Student: The target is 5-hydroxyisourate hydrolase from Mergibacter septicus: MPHLSTHILDLNLGKPAVNVKVELYQQQHDQGWLQLDQQLTNGEGRINRFNLSVPASLKSTLTHCYKLRFYSGEYYSPQFSFYPYIDILFQLDPTQSDYHIPLTLSPFGYSTYRGC

The starting nanobody, numbered sequentially, is: QVQLQESGGGLVQAGGSLRLSCAASGTVLSTGDVGWYRQAPGKEREFVATILVSGIINYADSVKGRFTISRDNAKNTVYLQMNSLKPEDTAVYYCAVAFMDGELKMYWGQGTQVTVSS

A model of the two together, with the target as the first chain:
Amino acid sequence: MPHLSTHILDLNLGKPAVNVKVELYQQQHDQGWLQLDQQLTNGEGRINRFNLSVPASLKSTLTHCYKLRFYSGEYYSPQFSFYPYIDILFQLDPTQSDYHIPLTLSPFGYSTYRGC
Amino acid sequence: QVQLQESGGGLVQAGGSLRLSCAASGTVLSTGDVGWYRQAPGKEREFVATILVSGIINYADSVKGRFTISRDNAKNTVYLQMNSLKPEDTAVYYCAVAFMDGELKMYWGQGTQVTVSS
């Protein structure tokens, strides 16, 4: 089971983005998305480990495609931001141990990377 | 080690101009999201301007129209052009970069003093 993490820096504050809601989904073969997890970033702007567990009965219906949904609009509220939320789609190789999907965040832009 | 160095600060009369520079070795400023921040005595550090790797630029409302951020990737340098300076712009100005070095981190320069006399 891969270890998946994220880290968010708020470029408007020059600080970690704390209490950002992040949802994790896995794609189903039939175009749907199964929600696997939902967490808030901690005081360091991190979610150290997402829960990727799925019921065994569902595994055959799922692909290796995932997305993280970052609720950046709620985070900046009541300040206007261009993105109500940000979806980042990625693929996992289940034979690899660690994945890190970091995000730099501002009201009108973001950057993301595949980390190690 | 990521090291940032600001320069170009100093004393200037109100209405004047200064250009701050932030330099680093290598490609750090061309491959990271870069910001200028400032801190006046007794106040919290505040956002001034950012330039993302994508080229997206954002300014604090208090400096829009007066300040311009730019990047010269060939020199691995970021600039802050400050025009129509006001006494309330007096602060230590910091360059910072969000850069992926094993993990995403915010790296800070030492700061440069800007003083605007009335």

Tutor: Every structure and binding outcome here is predicted by modelling, not measured.

Student: The first trial makes Leu52Phe, Met100Trp and Gly102Met in the binder. Leu52 rests against target Gly109 and Tyr110, Met100 against target Pro102 and Gly115, and Gly102 grazes target Cys116. Does this raise, lower or preserve binding?

Tutor: It lowers predicted binding sharply, so the start remains the incumbent, our best design so far. Phe52 adds target Leu11 and Trp100 shifts to target Ser111 and Tyr113, but Met102 finds no lasting partner. Binder Asp33 and Leu104 lose some packing, suggesting that the added bulk displaces them.

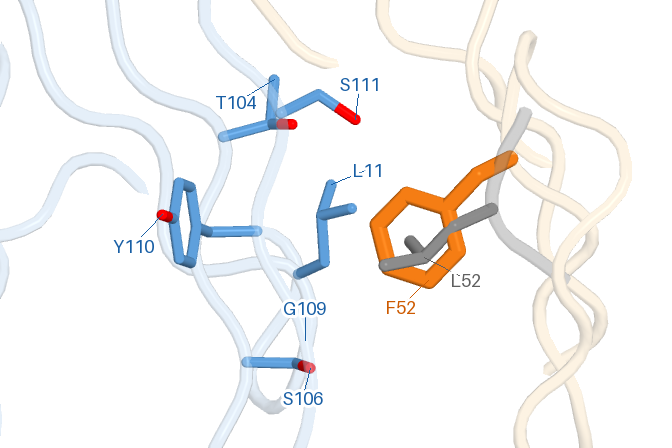
Leu52Phe, with the old side chain gray, the new one orange, and target residues including Leu11, Gly109 and Tyr110 blue. Each close-up shows one of several predicted models, with close polar atoms joined by dashes; a bond that most other predictions lack is treated as absent in the text.

Student: Do Leu52Pro, Ile56Pro and Gly102Arg weaken or strengthen the grip? Ile56 lightly brushes target Phe108 and Gly109.

Tutor: They greatly weaken the predicted grip, and no reliable binding arrangement emerges. Proline restricts the backbone, so two may distort the binder's CDR2 loop.

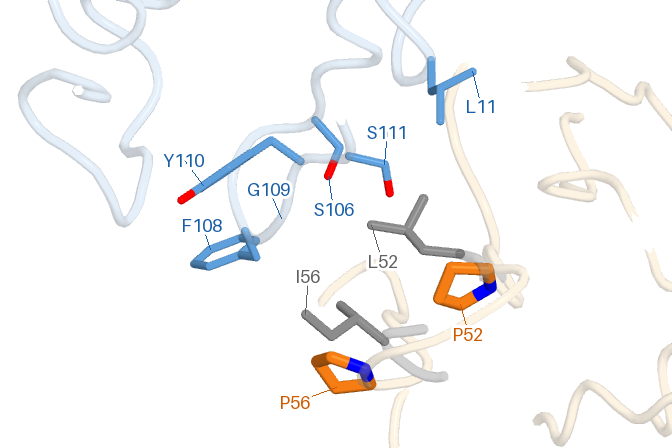
Leu52Pro and Ile56Pro beside target Phe108, Gly109 and Tyr110.

Student: Binder Asp33 touches target Leu11 and hydrogen-bonds to target Thr104 and Ser111. What does Asp33Glu with Leu52Phe do to affinity?

Tutor: It lowers predicted affinity. Glu33 trades those bonds for one to target Tyr113, while Phe52 spreads onto target Leu11 and Ser111. The longer acid may overshoot the hydroxyls that aspartate reaches, or the ring may crowd it.

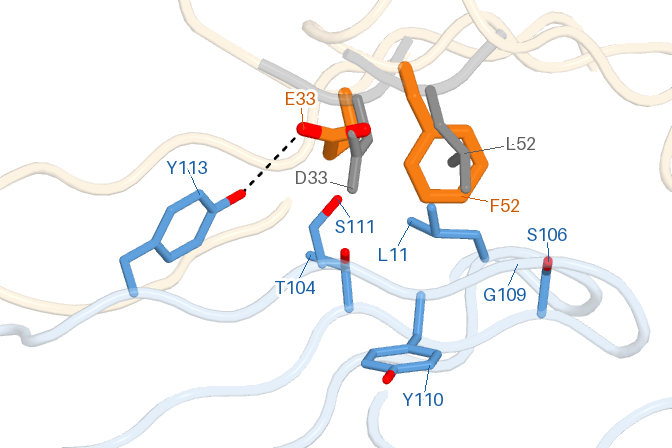
Leu52Phe and Asp33Glu with target Thr104, Ser111 and Tyr113.

Student: Binder Glu103 forms a salt bridge with target Arg46, and Met106 lies against target Leu9, Leu11 and Gly14. How does the Met100Leu, Glu103Tyr, Met106Val variant compare with the incumbent?

Tutor: It is predicted to bind far more weakly, and cannot be placed with confidence. Branched side chains may fit less readily than flexible methionines, and the charge pair is removed too.

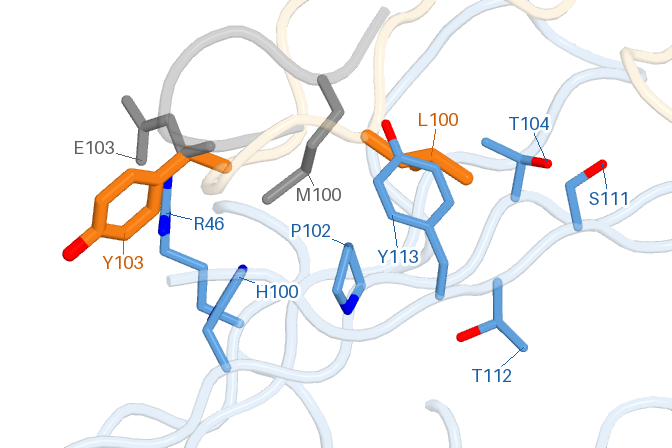
Met100Leu and Glu103Tyr near target Arg46, Pro102 and Tyr113.

Student: Do Asp101Glu and Glu103Asp raise, lower or preserve binding? Asp101 has no stable target contact.

Tutor: They roughly preserve predicted binding, so neither is kept. Glu101 stays unengaged, while Asp103 retains the salt bridge and adds a hydrogen bond to target His7. Binder Met106 loses target Leu9, perhaps offsetting that gain.

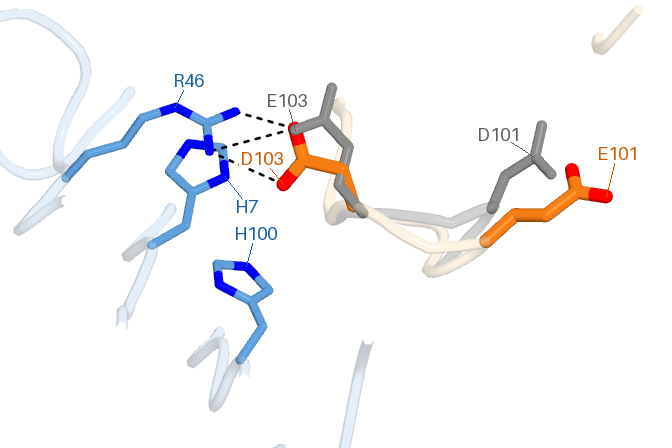
Glu103Asp and Asp101Glu with target His7, Arg46 and His100.

Student: Binder Leu104 nestles against target Leu9, Pro102 and Thr104, its backbone hydrogen-bonded to target His7. Binder Ala98 skims target Leu9, Leu11 and Thr104. Do Ala98Leu and Leu104Phe weaken or strengthen the grip?

Tutor: They weaken it severely in the prediction, leaving no dependable pose. There is probably too little room to enlarge both, although the surface is largely hydrophobic.

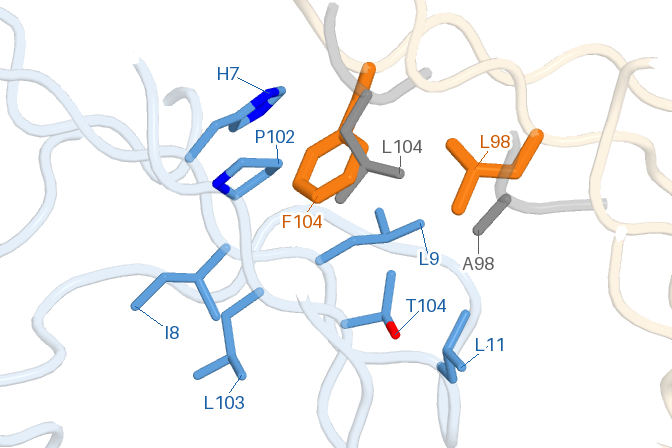
Leu104Phe and Ala98Leu beside target Leu9, Leu11 and Pro102.

Student: Tell me what Asp33Met, Asn58Met and Met106Leu do to affinity. Asn58 only just reaches target Phe108.

Tutor: Predicted affinity falls steeply, and the binder's placement is uncertain. One plausible cause is that methionine cannot replace the hydrogen bonds of binder Asp33.

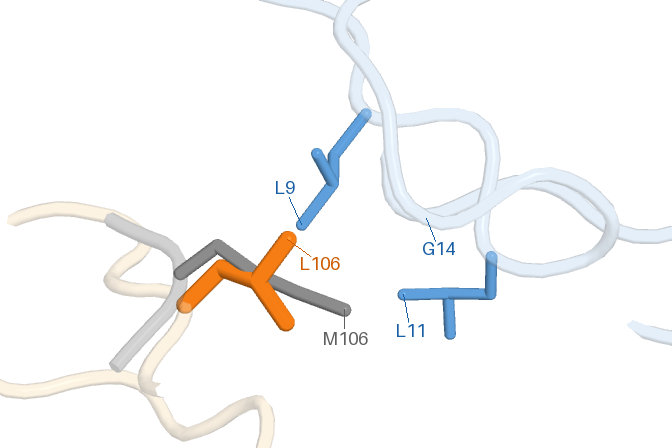
Met106Leu with target Leu9, Leu11 and Gly14.

Student: Asp33His, Leu104Ser and Met106Pro all replace residues touching target Leu9 or Leu11. How does this variant compare?

Tutor: It is expected to bind far more weakly than the incumbent. Without a trustworthy pose, I can only infer that serine sacrifices hydrophobic packing, while histidine or proline may disturb the fit.

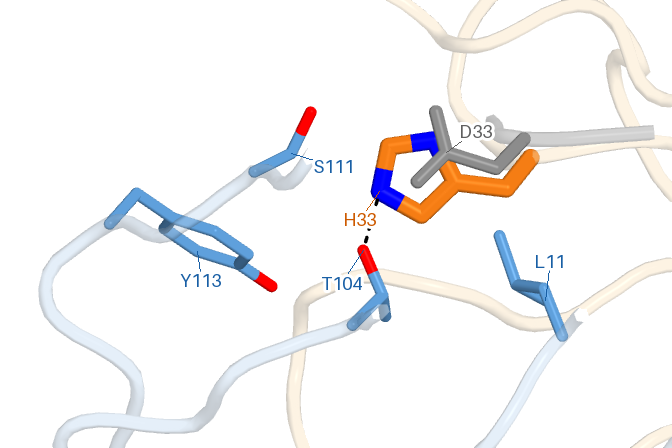
Asp33His among target Leu11, Thr104, Ser111 and Tyr113.

Student: Binder Thr31 grazes target Tyr113. Do Thr31Asn and Leu104Pro raise, lower or preserve binding?

Tutor: They lower predicted binding. Asn31 makes no lasting contact. Pro104 touches target His7, Leu9 and Pro102, but the backbone hydrogen bond to His7 is gone. Proline's rigid ring and missing amide hydrogen may be responsible.

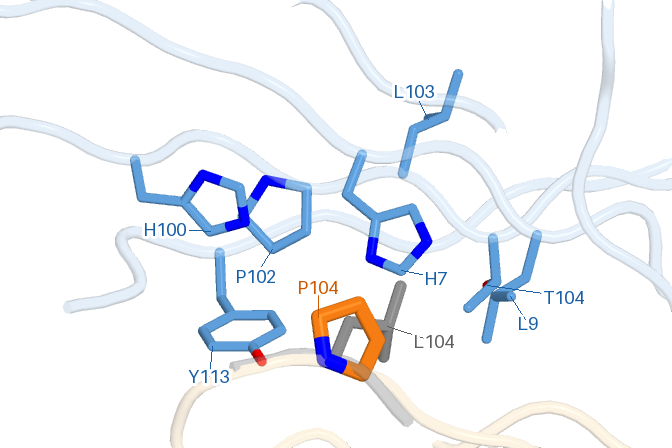
Leu104Pro beside target His7, Leu9 and Pro102.

Student: Do Thr50His, Leu104Phe and Met106Val weaken or strengthen the grip? Thr50 has marginal contact with target Leu11.

Tutor: The modelled grip is much weaker, with no convincing pose. Leu104Phe and Met106Val each recur from earlier poor variants, which makes them suspects, though neither is tested alone.

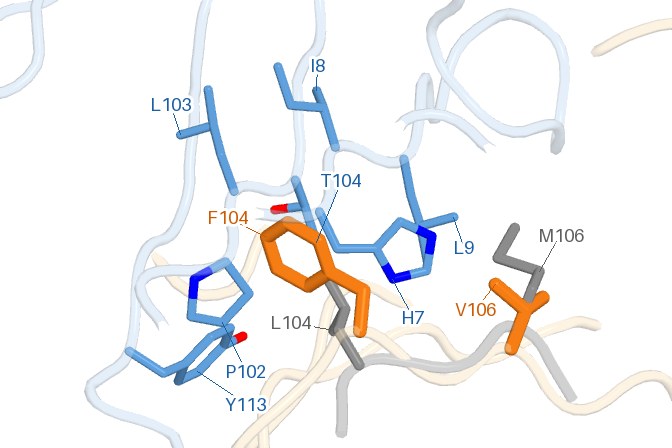
Leu104Phe and Met106Val, laid onto the incumbent's pose, near target His7, Leu9 and Pro102.

Student: What do Leu52Val, Gly102Met and Glu103Thr do to affinity? The original residues meet target Gly109 and Tyr110, Cys116, and Arg46, respectively.

Tutor: They lower predicted affinity greatly, and no contacts can be assigned reliably. Valine may fall short of the target strand, and threonine cannot form a salt bridge.

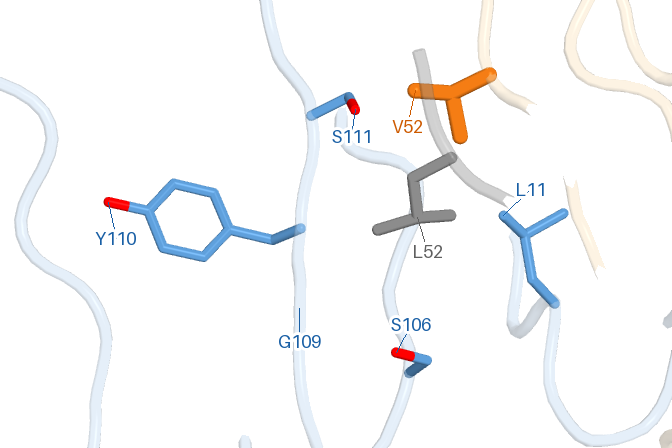
Leu52Val facing target Gly109 and Tyr110.

Student: How does the variant with Thr31Met, Asp33Ser and Met100Arg compare? It alters the contacts with target Tyr113, Thr104 and Pro102, among others.

Tutor: It is predicted to bind much more weakly than the incumbent, with no settled placement. Serine may be too short for aspartate's hydrogen bonds, and arginine brings charge to a nonpolar contact.

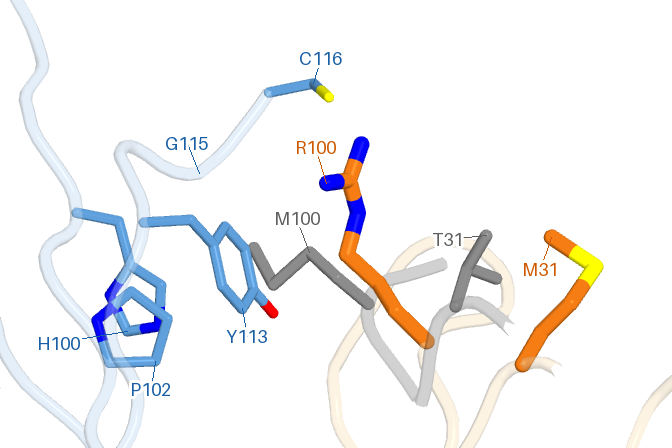
Met100Arg and Thr31Met near target Pro102, Tyr113 and Gly115.

Student: Do Thr50Ile, Leu52Val and Gly102Leu, at positions facing target Leu11, Tyr110 and Cys116, raise, lower or preserve binding?

Tutor: They lower computed binding sharply, leaving no credible contacts to explain why. Every replacement of binder Gly102 accompanies a large loss, hinting that the loop needs glycine's flexibility, but other edits always come with it.

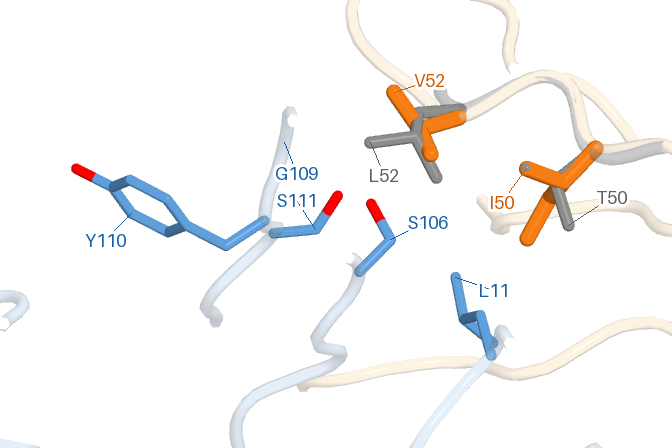
Leu52Val and Thr50Ile, laid onto the incumbent's pose, with target Leu11, Gly109 and Tyr110.

Student: Glu103Asn and Leu104Ile change the residues bonded to target Arg46 and His7. Is the grip weaker or stronger?

Tutor: Far weaker, by prediction. Asn103 hydrogen-bonds to target Arg46 in place of the salt bridge. Ile104 keeps the backbone bond and gains packing, but binder Met106 loses target Leu11. Isoleucine's branching may shift the loop, though these contacts hardly explain so large a drop.

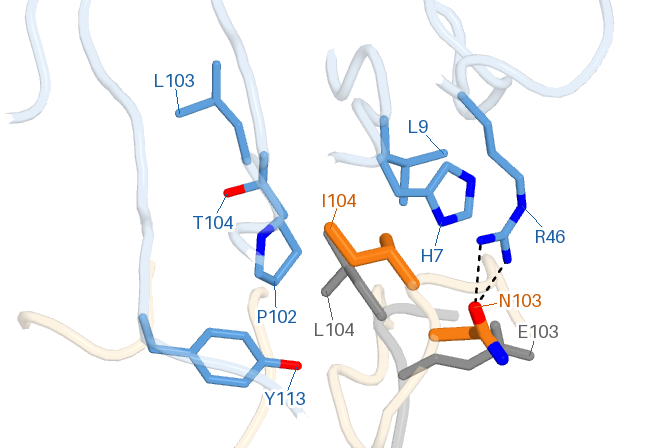
Leu104Ile and Glu103Asn with target His7, Leu9 and Arg46.

Student: Tell me what Asn58Asp, Glu103Gly and Lys105Arg do to affinity. Lys105 skims target Leu9.

Tutor: They leave predicted affinity about unchanged, so the incumbent stays. Asp58 brushes target Asn12, Pro107 and Phe108, Arg105 still skims target Leu9, and Gly103 loses the salt bridge. That bridge is either dispensable or compensated here.

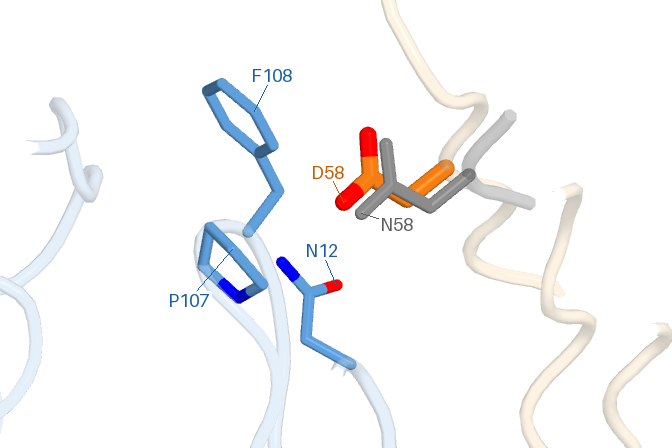
Asn58Asp beside target Asn12, Pro107 and Phe108.

Student: How does the Leu52Met, Asn58Asp, Phe99Pro variant compare? Leu52 lies on target Gly109 and Tyr110, Asn58 grazes target Phe108, and Phe99 has no consistent contact.

Tutor: It is predicted to bind more tightly and becomes the incumbent. Met52 adds target Leu11 and Thr104, Asp58 hydrogen-bonds to target Asn12 and leans on Phe108, and Pro99 brushes target Tyr113. Binder Gly102 gains a backbone hydrogen bond to that tyrosine, although binder Leu104 loses target Thr104. Flexible methionine may fill space that branched or aromatic residues fit poorly, and proline may steady CDR3, but their contributions cannot be separated.

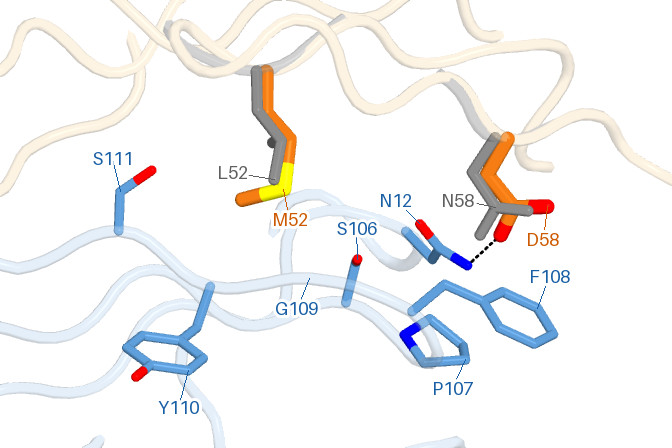
Leu52Met and Asn58Asp with target Asn12, Phe108, Gly109 and Tyr110.

Student: In this incumbent, Ile56 rests on target Phe108 and Glu103 pairs with target Arg46. Do Ile56Thr and Glu103Asp raise, lower or preserve binding?

Tutor: They raise predicted binding, and both are kept. Thr56 still meets target Phe108. Asp103 holds the salt bridge and adds hydrogen bonds to target His7 and His100, while binder Gly102 bonds backbone to backbone with target Cys116. The shorter acid may draw the loop closer. It gives no gain alongside Asp101Glu, however, so Thr56 or the new background may matter.

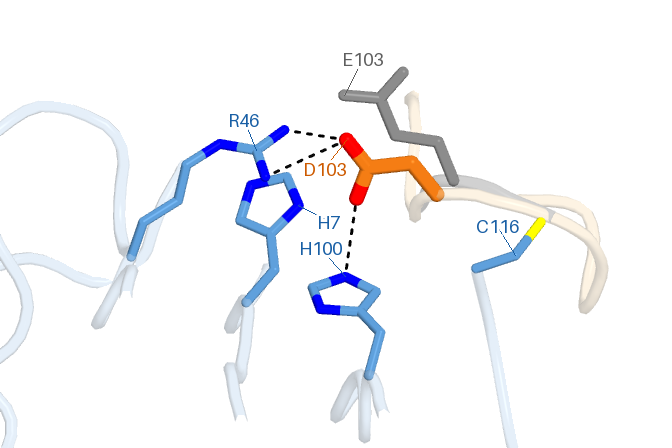
Glu103Asp among target His7, Arg46, His100 and Cys116.

Student: Which design is best overall?

Tutor: The one carrying Leu52Met, Ile56Thr, Asn58Asp, Phe99Pro and Glu103Asp. It is predicted to bind far better than the start, with moderate confidence in its interface: QVQLQESGGGLVQAGGSLRLSCAASGTVLSTGDVGWYRQAPGKEREFVATIMVSGTIDYADSVKGRFTISRDNAKNTVYLQMNSLKPEDTAVYYCAVAPMDGDLKMYWGQGTQVTVSS

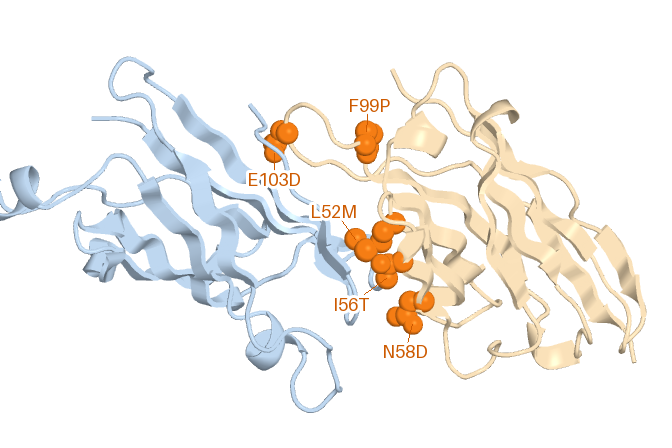
The final complex, with the target pale blue, the binder pale orange and the changed side chains as orange spheres.

Student: What does this target want from a binder?

Tutor: The predictions favor closely fitted hydrophobic side chains over target Leu9, Leu11 and Pro102, supplied by binder Met52, Leu104 and Met106. Binder Met100 covers target Ser111 and Tyr113, while the unedited framework aromatics Tyr37, Phe47 and Trp108 meet the target stretch from Leu11 to Gly14.

Around that core, they favor short acids on the binder: Asp33 for target Ser111, Asp58 for target Asn12, and Asp103 for target His7, Arg46 and His100. They also favor keeping the backbone hydrogen bonds of binder Gly102 and Leu104.

They disfavor replacing binder Asp33, Met100, Gly102, Leu104 or Met106, or putting phenylalanine, valine or proline at position 52. Because the edits always come in groups, each single-position preference remains an inference.